# Mutating a minibinder against a high-potential iron-sulfur protein

The target is a high-potential iron-sulfur protein from Betaproteobacteria.

Target sequence: MADISRRTWLKGIAITAVAVPLAGVATQASAAKNDASRKALQYQDTPKNGNACAGCMQFVPGKDAKSPGGCKVIPGDNEISPNGWCAAWVKKA

Starting minibinder, 89 residues: MTLKEVAKIMVKKFAGDNEELVDEIVDAVKSKDKEKLEKAKNLAISLAKDEEGKKALTGFFIVLENNMDDLELAEKTAENMVKRIQASS

In silico complex, binder last:
Amino acid sequence: MADISRRTWLKGIAITAVAVPLAGVATQASAAKNDASRKALQYQDTPKNGNACAGCMQFVPGKDAKSPGGCKVIPGDNEISPNGWCAAWVKKA
Amino acid sequence: MTLKEVAKIMVKKFAGDNEELVDEIVDAVKSKDKEKLEKAKNLAISLAKDEEGKKALTGFFIVLENNMDDLELAEKTAENMVKRIQASS
Repeated sequence: MADISRRTWLKGIAITAVAVPLAGVATQASAAKNDASRKALQYQDTPKNGNACAGCMQFVPGKDAKSPGGCKVIPGDNEISPNGWCAAWVKKA
Repeated sequence: MTLKEVAKIMVKKFAGDNEELVDEIVDAVKSKDKEKLEKAKNLAISLAKDEEGKKALTGFFIVLENNMDDLELAEKTAENMVKRIQASS
């Protein structure tokens, strides 16, 4: 069960039928990282010069202050650390 | 700084003086025209003279294309990027 190998390249079968057994858990919002945008913006999971995503105007908070969230300039990524940083960091007003 | 001022600095530093390109960037963002912005991005990157410039311009355009719905946020974010770049030179 650890292998969610989507043999995607075989067929569209995986589309779906995926049984919604995951519907009751947050795992349906599968962890996703936008590696291209992270690289272009030099994203790191740690602060830089005391600046962190939690204090950034672009940051989209997750469930609470400690949870991963999103970043408006790194679309589709839901693993952005509130303690992270990127080159687009801009302090909250 | 206005978006135009920020765009002028970025383009001049990494792609060379090109007022037409600056105007295209500003117009694309203000009119929320993603395709126009994409064309401006491709042109800017093609004019960049080294890998550092391509990276900086790529990051700049990522900020713009993801903040077209909030010009003030786009300007503030891009201004901060420019200030960081200028402080490191």

All structures and changes in binding described here were computed, not measured.

1. With L73V, the binder's predicted affinity for the target fell. In the parent (the best design so far, here the starting one), L73 on helix 5 lay against the target's M57 and Q58. The shorter valine reached only M57, and the binder's T77 also stopped packing against Q58, so the site was probably left underfilled.

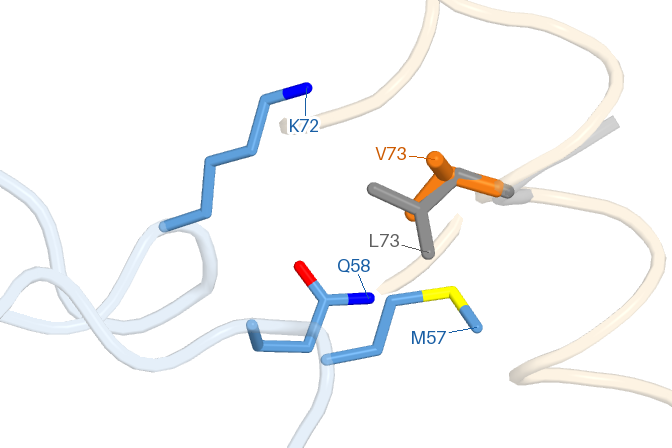
L73V near target M57, Q58 and K72, with the old side chain in gray, the new one in orange and target residues in blue. Here and below, any dashes link polar atoms that lie close in one sampled model; the discussion ignores those that don't recur across predictions.

2. K76R likely left complex formation unaffected. The lysine on helix 5 had rested on target M57, whereas arginine only grazed M57, V90 and A93. Elsewhere, binder I62 came away from target L41, and binder N80 from target V90. With no predicted gain, the lysine stayed.

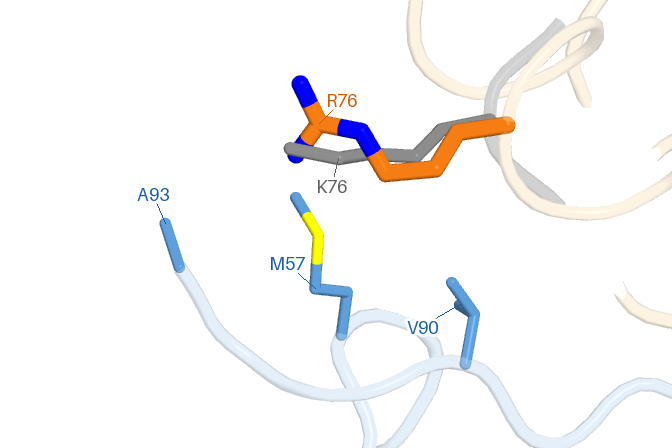
K76R with target M57, V90 and A93.

3. Carrying G59D/L73F, the modelled complex appeared far less stable than the parent's, and no reliable binding pose emerged. G59 on helix 4 had sat just within reach of target A40 and L41. A charged side chain there could have clashed, as could a bulky ring in place of L73, but the double mutant could not separate the two.

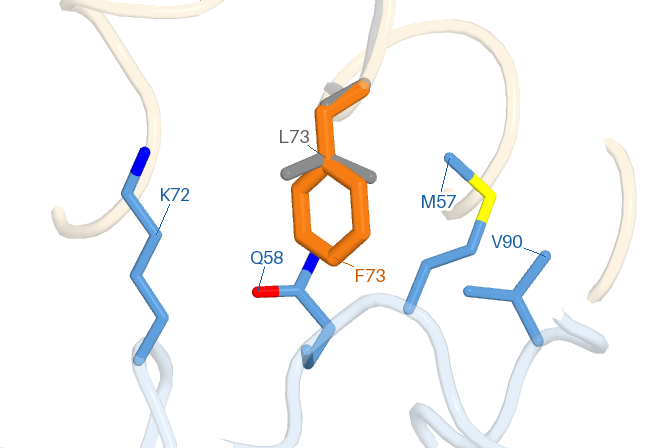
L73F, with the mutant laid onto the parent's pose, beside target M57, Q58, K72 and V90.

4. The predicted grip of the L73K mutant on the target loosened. Lysine still lay against target M57 and Q58, although binder I62 lost touch with target L41. Reaching the same neighbors was evidently not enough, perhaps because a flexible, charged side chain covers methionine less well than leucine does.

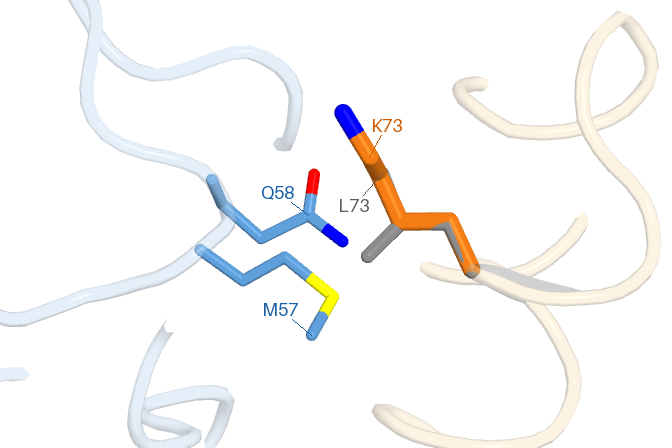
L73K with target M57 and Q58, the parent laid onto the mutant's pose.

5. Here's what M81I did to this binder: it lowered the computed affinity. Methionine on helix 5 had covered target A87 and A88, while isoleucine kept only A88. The binder's I62 and N80 also slipped off target L41 and V90, respectively. Isoleucine branches right next to the backbone, which may have limited its reach.

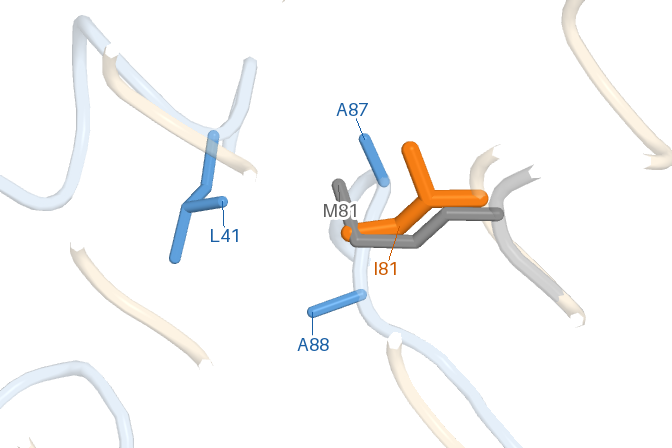
M81I with target L41, A87 and A88.

6. Per the model, N67S probably impaired recognition of the target. This loop asparagine had hydrogen-bonded to target Q58 and leaned on K72. Serine kept the bond but not the K72 contact. The salt bridge from binder D69 to K72 went too, as did the packing of binder I62 on target V73 and binder T77 on Q58, suggesting that asparagine helped seat its surroundings.

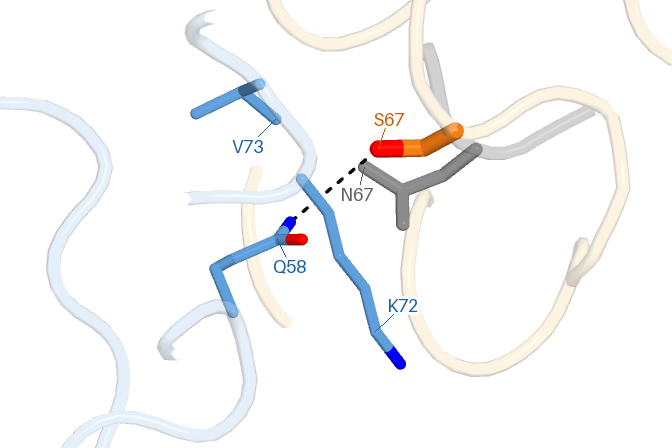
N67S with target Q58, K72 and V73.

7. With M81L, predicted affinity rose, and this mutant became the parent. Leucine kept target A87 and traded A88 for L41, while binder R84 gained packing against target W89. The I62 and N80 contacts lost with M81I were lost here too, so they hardly explained the difference. More likely, leucine's branch, farther from the backbone, suited the nonpolar surface between L41 and A87.

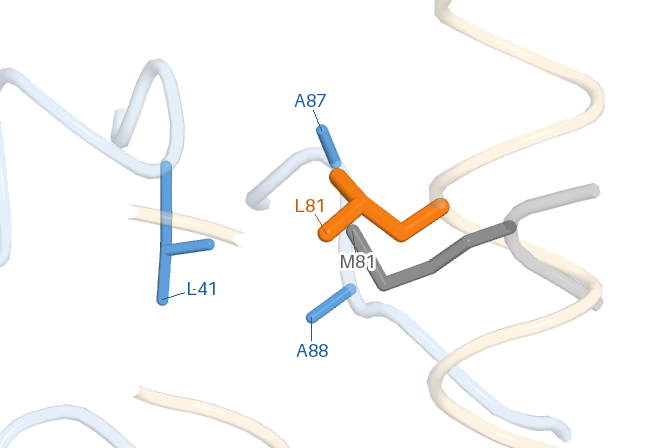
M81L with target L41, A87 and A88.

8. T77H/L81V likely disfavored complex formation, and strongly: the model could not place the binder with confidence. On helix 5, T77 had hydrogen-bonded to target Q58 and nestled against Q58 and A88, while L81 spanned target L41 and A87. Histidine may have been too large, valine too short, or both.

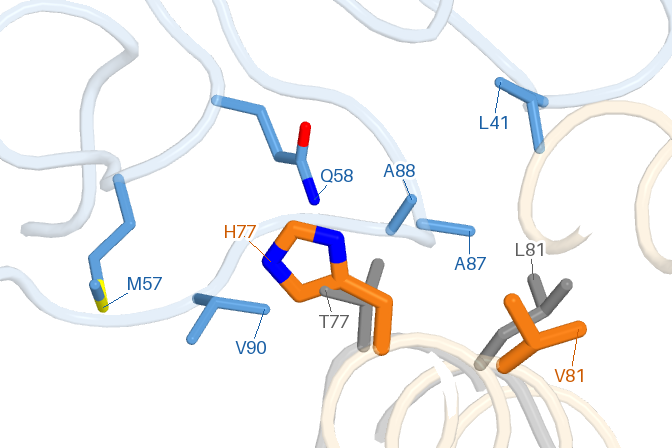
T77H/L81V, laid onto the parent's pose, with target L41, M57, Q58, A87, A88 and V90.

9. Carrying L73E, the predicted complex appeared much less stable than the parent's, with no dependable pose. Leucine's place against target M57 and Q58 had gone to a carboxylate, which is costly to strip of water. Together with the valine and lysine mutants, this pointed to a site that preferred an uncharged side chain of leucine's reach.

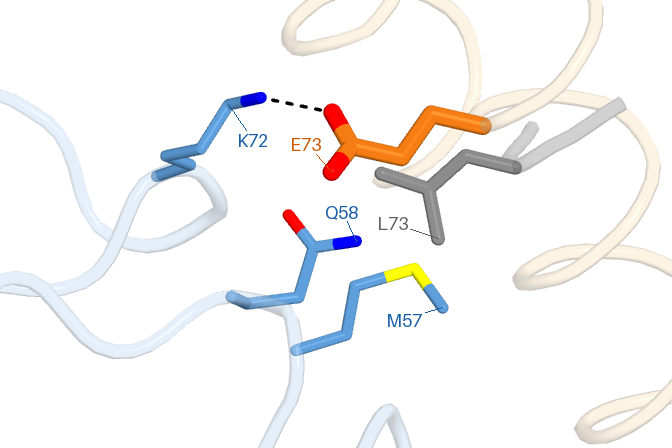
L73E with target M57, Q58 and K72.

10. The modelled grip of the K55E/R84Y mutant tightened, and it became the parent. On helix 4, K55 had touched target K39 and A40; glutamate kept only K39, now with a complementary charge. On helix 5, R84 had packed against target W85, A87 and W89 and hydrogen-bonded to the backbone of the last two. Tyrosine kept the W85 and A87 packing, gave up the rest, and both touched and hydrogen-bonded to Q42. Neither mutation could be credited alone.

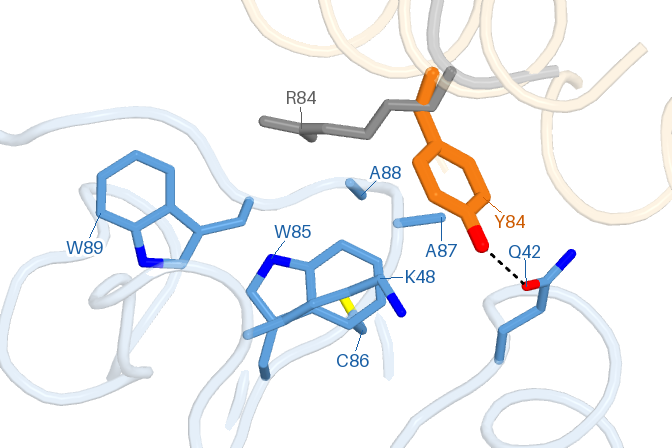
R84Y with target Q42, K48, W85, C86, A87, A88 and W89.

11. Here's what L81I did: it sharply lowered predicted affinity. Isoleucine left target L41 and A87 and touched only A88, just as it had when replacing methionine. A new contact between binder Y84 and target K48 did not compensate. Since leucine and isoleucine are isomers, shape seemed to matter here beyond hydrophobicity.

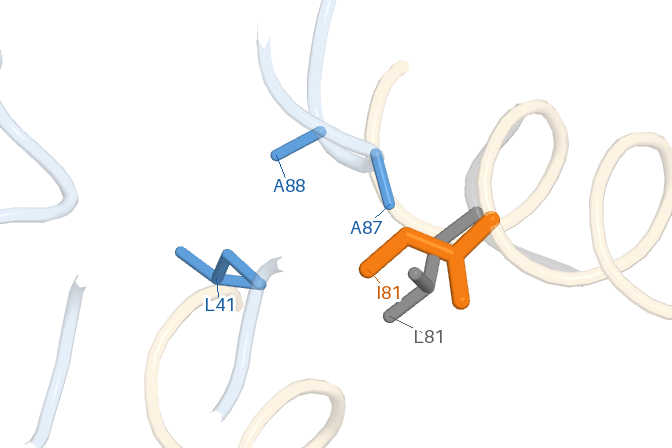
L81I with target L41, A87 and A88.

12. Per the model, M1S probably enhanced recognition of the target, and it was carried forward. Neither methionine nor serine at the binder's N-terminus made any lasting contact with the target, so the contacts did not explain the gain.

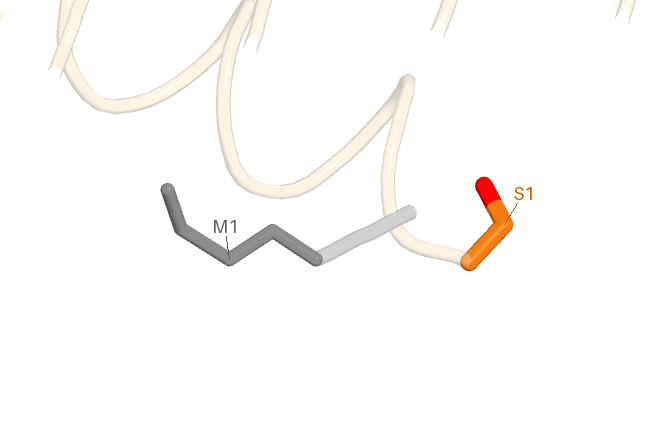
M1S, the parent laid onto the mutant's pose, with no target residue close enough to draw.

13. With I62L, the computed affinity rose, making this the new parent. Isoleucine on helix 4 had been touching target S37 and V73. Leucine kept S37 and exchanged V73 for L41, while binder N66 picked up target K72. With binder L81 already on L41, the mutation plausibly completed a small hydrophobic cluster around that residue.

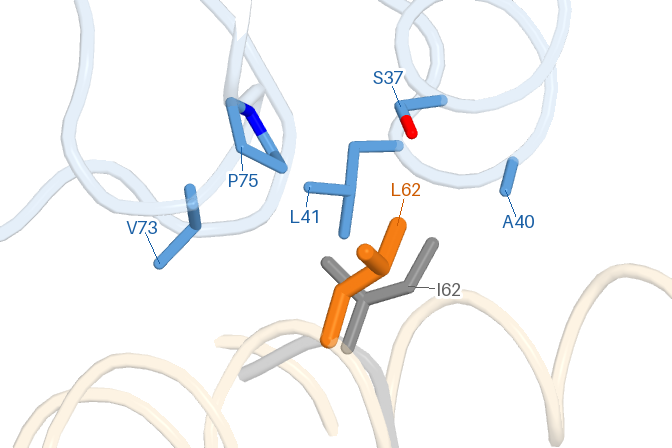
I62L with target S37, A40, L41, V73 and P75.

14. E55K likely left complex formation unaffected, so glutamate stayed. In this parent, E55 formed a salt bridge with target K39. Restoring lysine removed the bridge but kept the packing on K39 and regained A40. Either the changes offset each other or the charge pair was worth little.

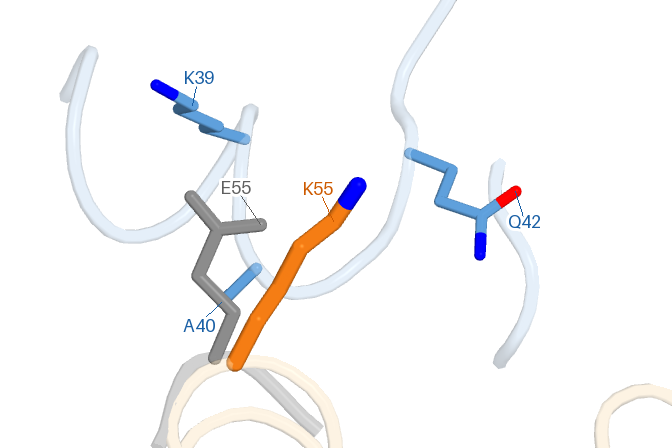
E55K with target K39, A40 and Q42.

15. Carrying T77N, the modelled complex appeared far less stable than the parent's. Asparagine kept the hydrogen bond to target Q58, still touched A88 and V90, and even added a bond to the A88 backbone. However, it no longer packed against Q58, and binder Y84 lost its packing on target Q42. Threonine's compact, partly nonpolar shape probably mattered more than an extra hydrogen bond.

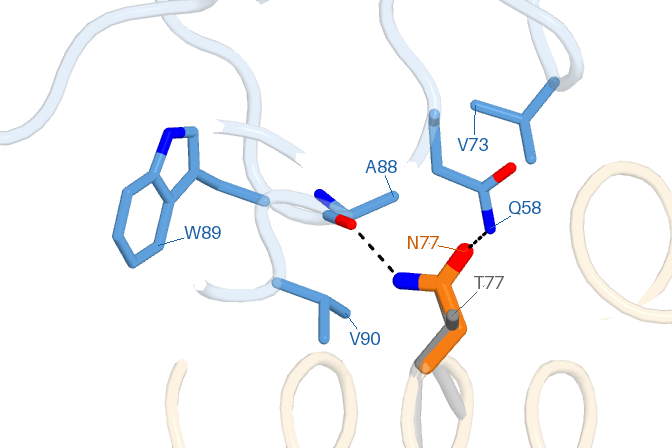
T77N with target Q58, V73, A88, W89 and V90.

16. The predicted grip of the Y84R mutant neither tightened nor loosened, and tyrosine was kept. Arginine gave up target Q42 but recovered the W89 packing and the backbone hydrogen bonds to A87 and W89. Both side chains lay on W85 and A87, apparently as comparable solutions. Since undoing either half of K55E/R84Y made little difference, the source of that earlier gain remained unclear.

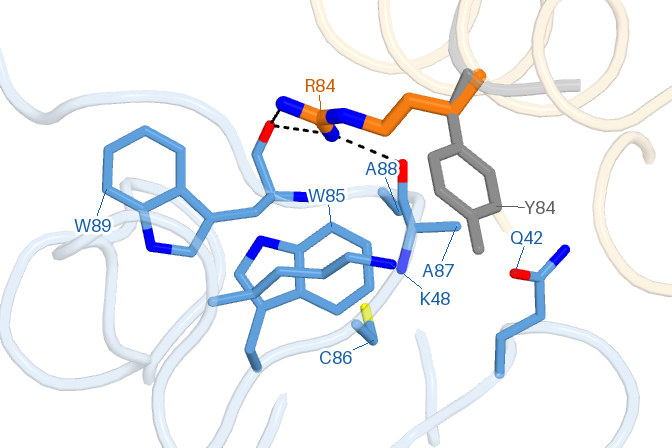
Y84R with target Q42, K48, W85, C86, A87, A88 and W89.

17. Here's what D69T did to the binder: it kept predicted affinity about the same, and was not adopted. The loop aspartate had formed a salt bridge with target K72, whereas threonine made no persistent contact. The bridge seemed dispensable, as charge pairs exposed to water often are.

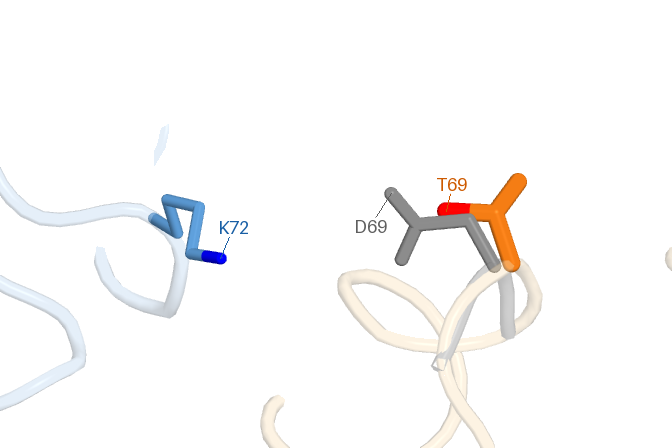
D69T with target K72.

18. Per the model, E55D probably left recognition of the target intact. The shorter aspartate preserved the salt bridge to target K39 but lost the packing against it. Position 55 again looked tolerant, and the parent kept its glutamate.

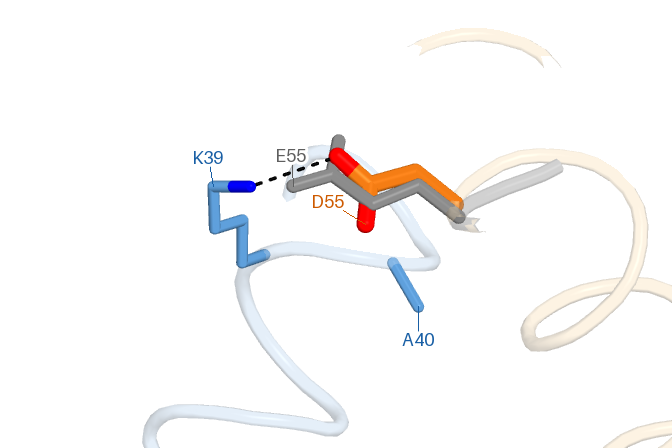
E55D with target K39 and A40.

The best design overall was the parent established by mutant 13, carrying M1S/K55E/I62L/M81L/R84Y. It was predicted to bind far better than the starting design, with a confidently modelled interface.

Final sequence: STLKEVAKIMVKKFAGDNEELVDEIVDAVKSKDKEKLEKAKNLAISLAKDEEGKEALTGFFLVLENNMDDLELAEKTAENLVKYIQASS

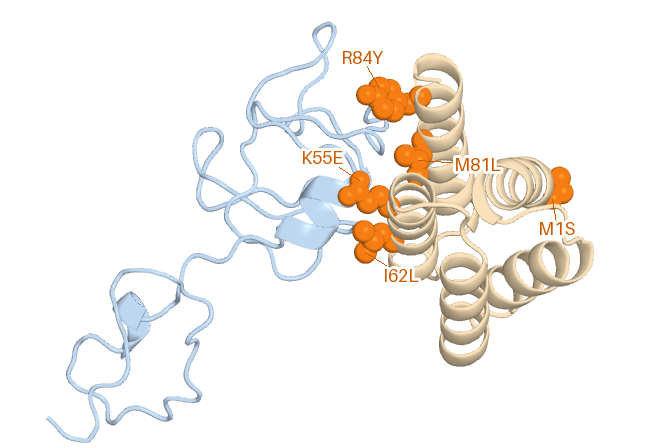
The final complex, with the target in pale blue, the binder in pale orange and the side chains that differ from the start as orange spheres.

What did this target want from a binder? The predictions favored well-fitted nonpolar side chains on helices 4 and 5: leucine at binder position 62 against target S37 and L41, leucine at 81 across L41 and A87, and leucine at 73 on M57 and Q58. Around target Q58, they favored threonine at 77 and asparagine at 67, which offered hydrogen bonds and seemed to support the surrounding packing. Position 84 accepted tyrosine or arginine, both large enough to lie over target W85 and A87 while reaching a polar partner. Binder N80, bonded to the W89 backbone, and T58 and N66 also belonged to the final interface but were never mutated.

The predictions disfavored valine or a charge at 73, isoleucine at 81, serine at 67 and asparagine at 77, along with the G59D/L73F and T77H/L81V pairs. Positions 55, 69 and 76 tolerated the mutations tried. On this surface, the shape of the packed side chains appeared to count for more than salt bridges or additional hydrogen bonds.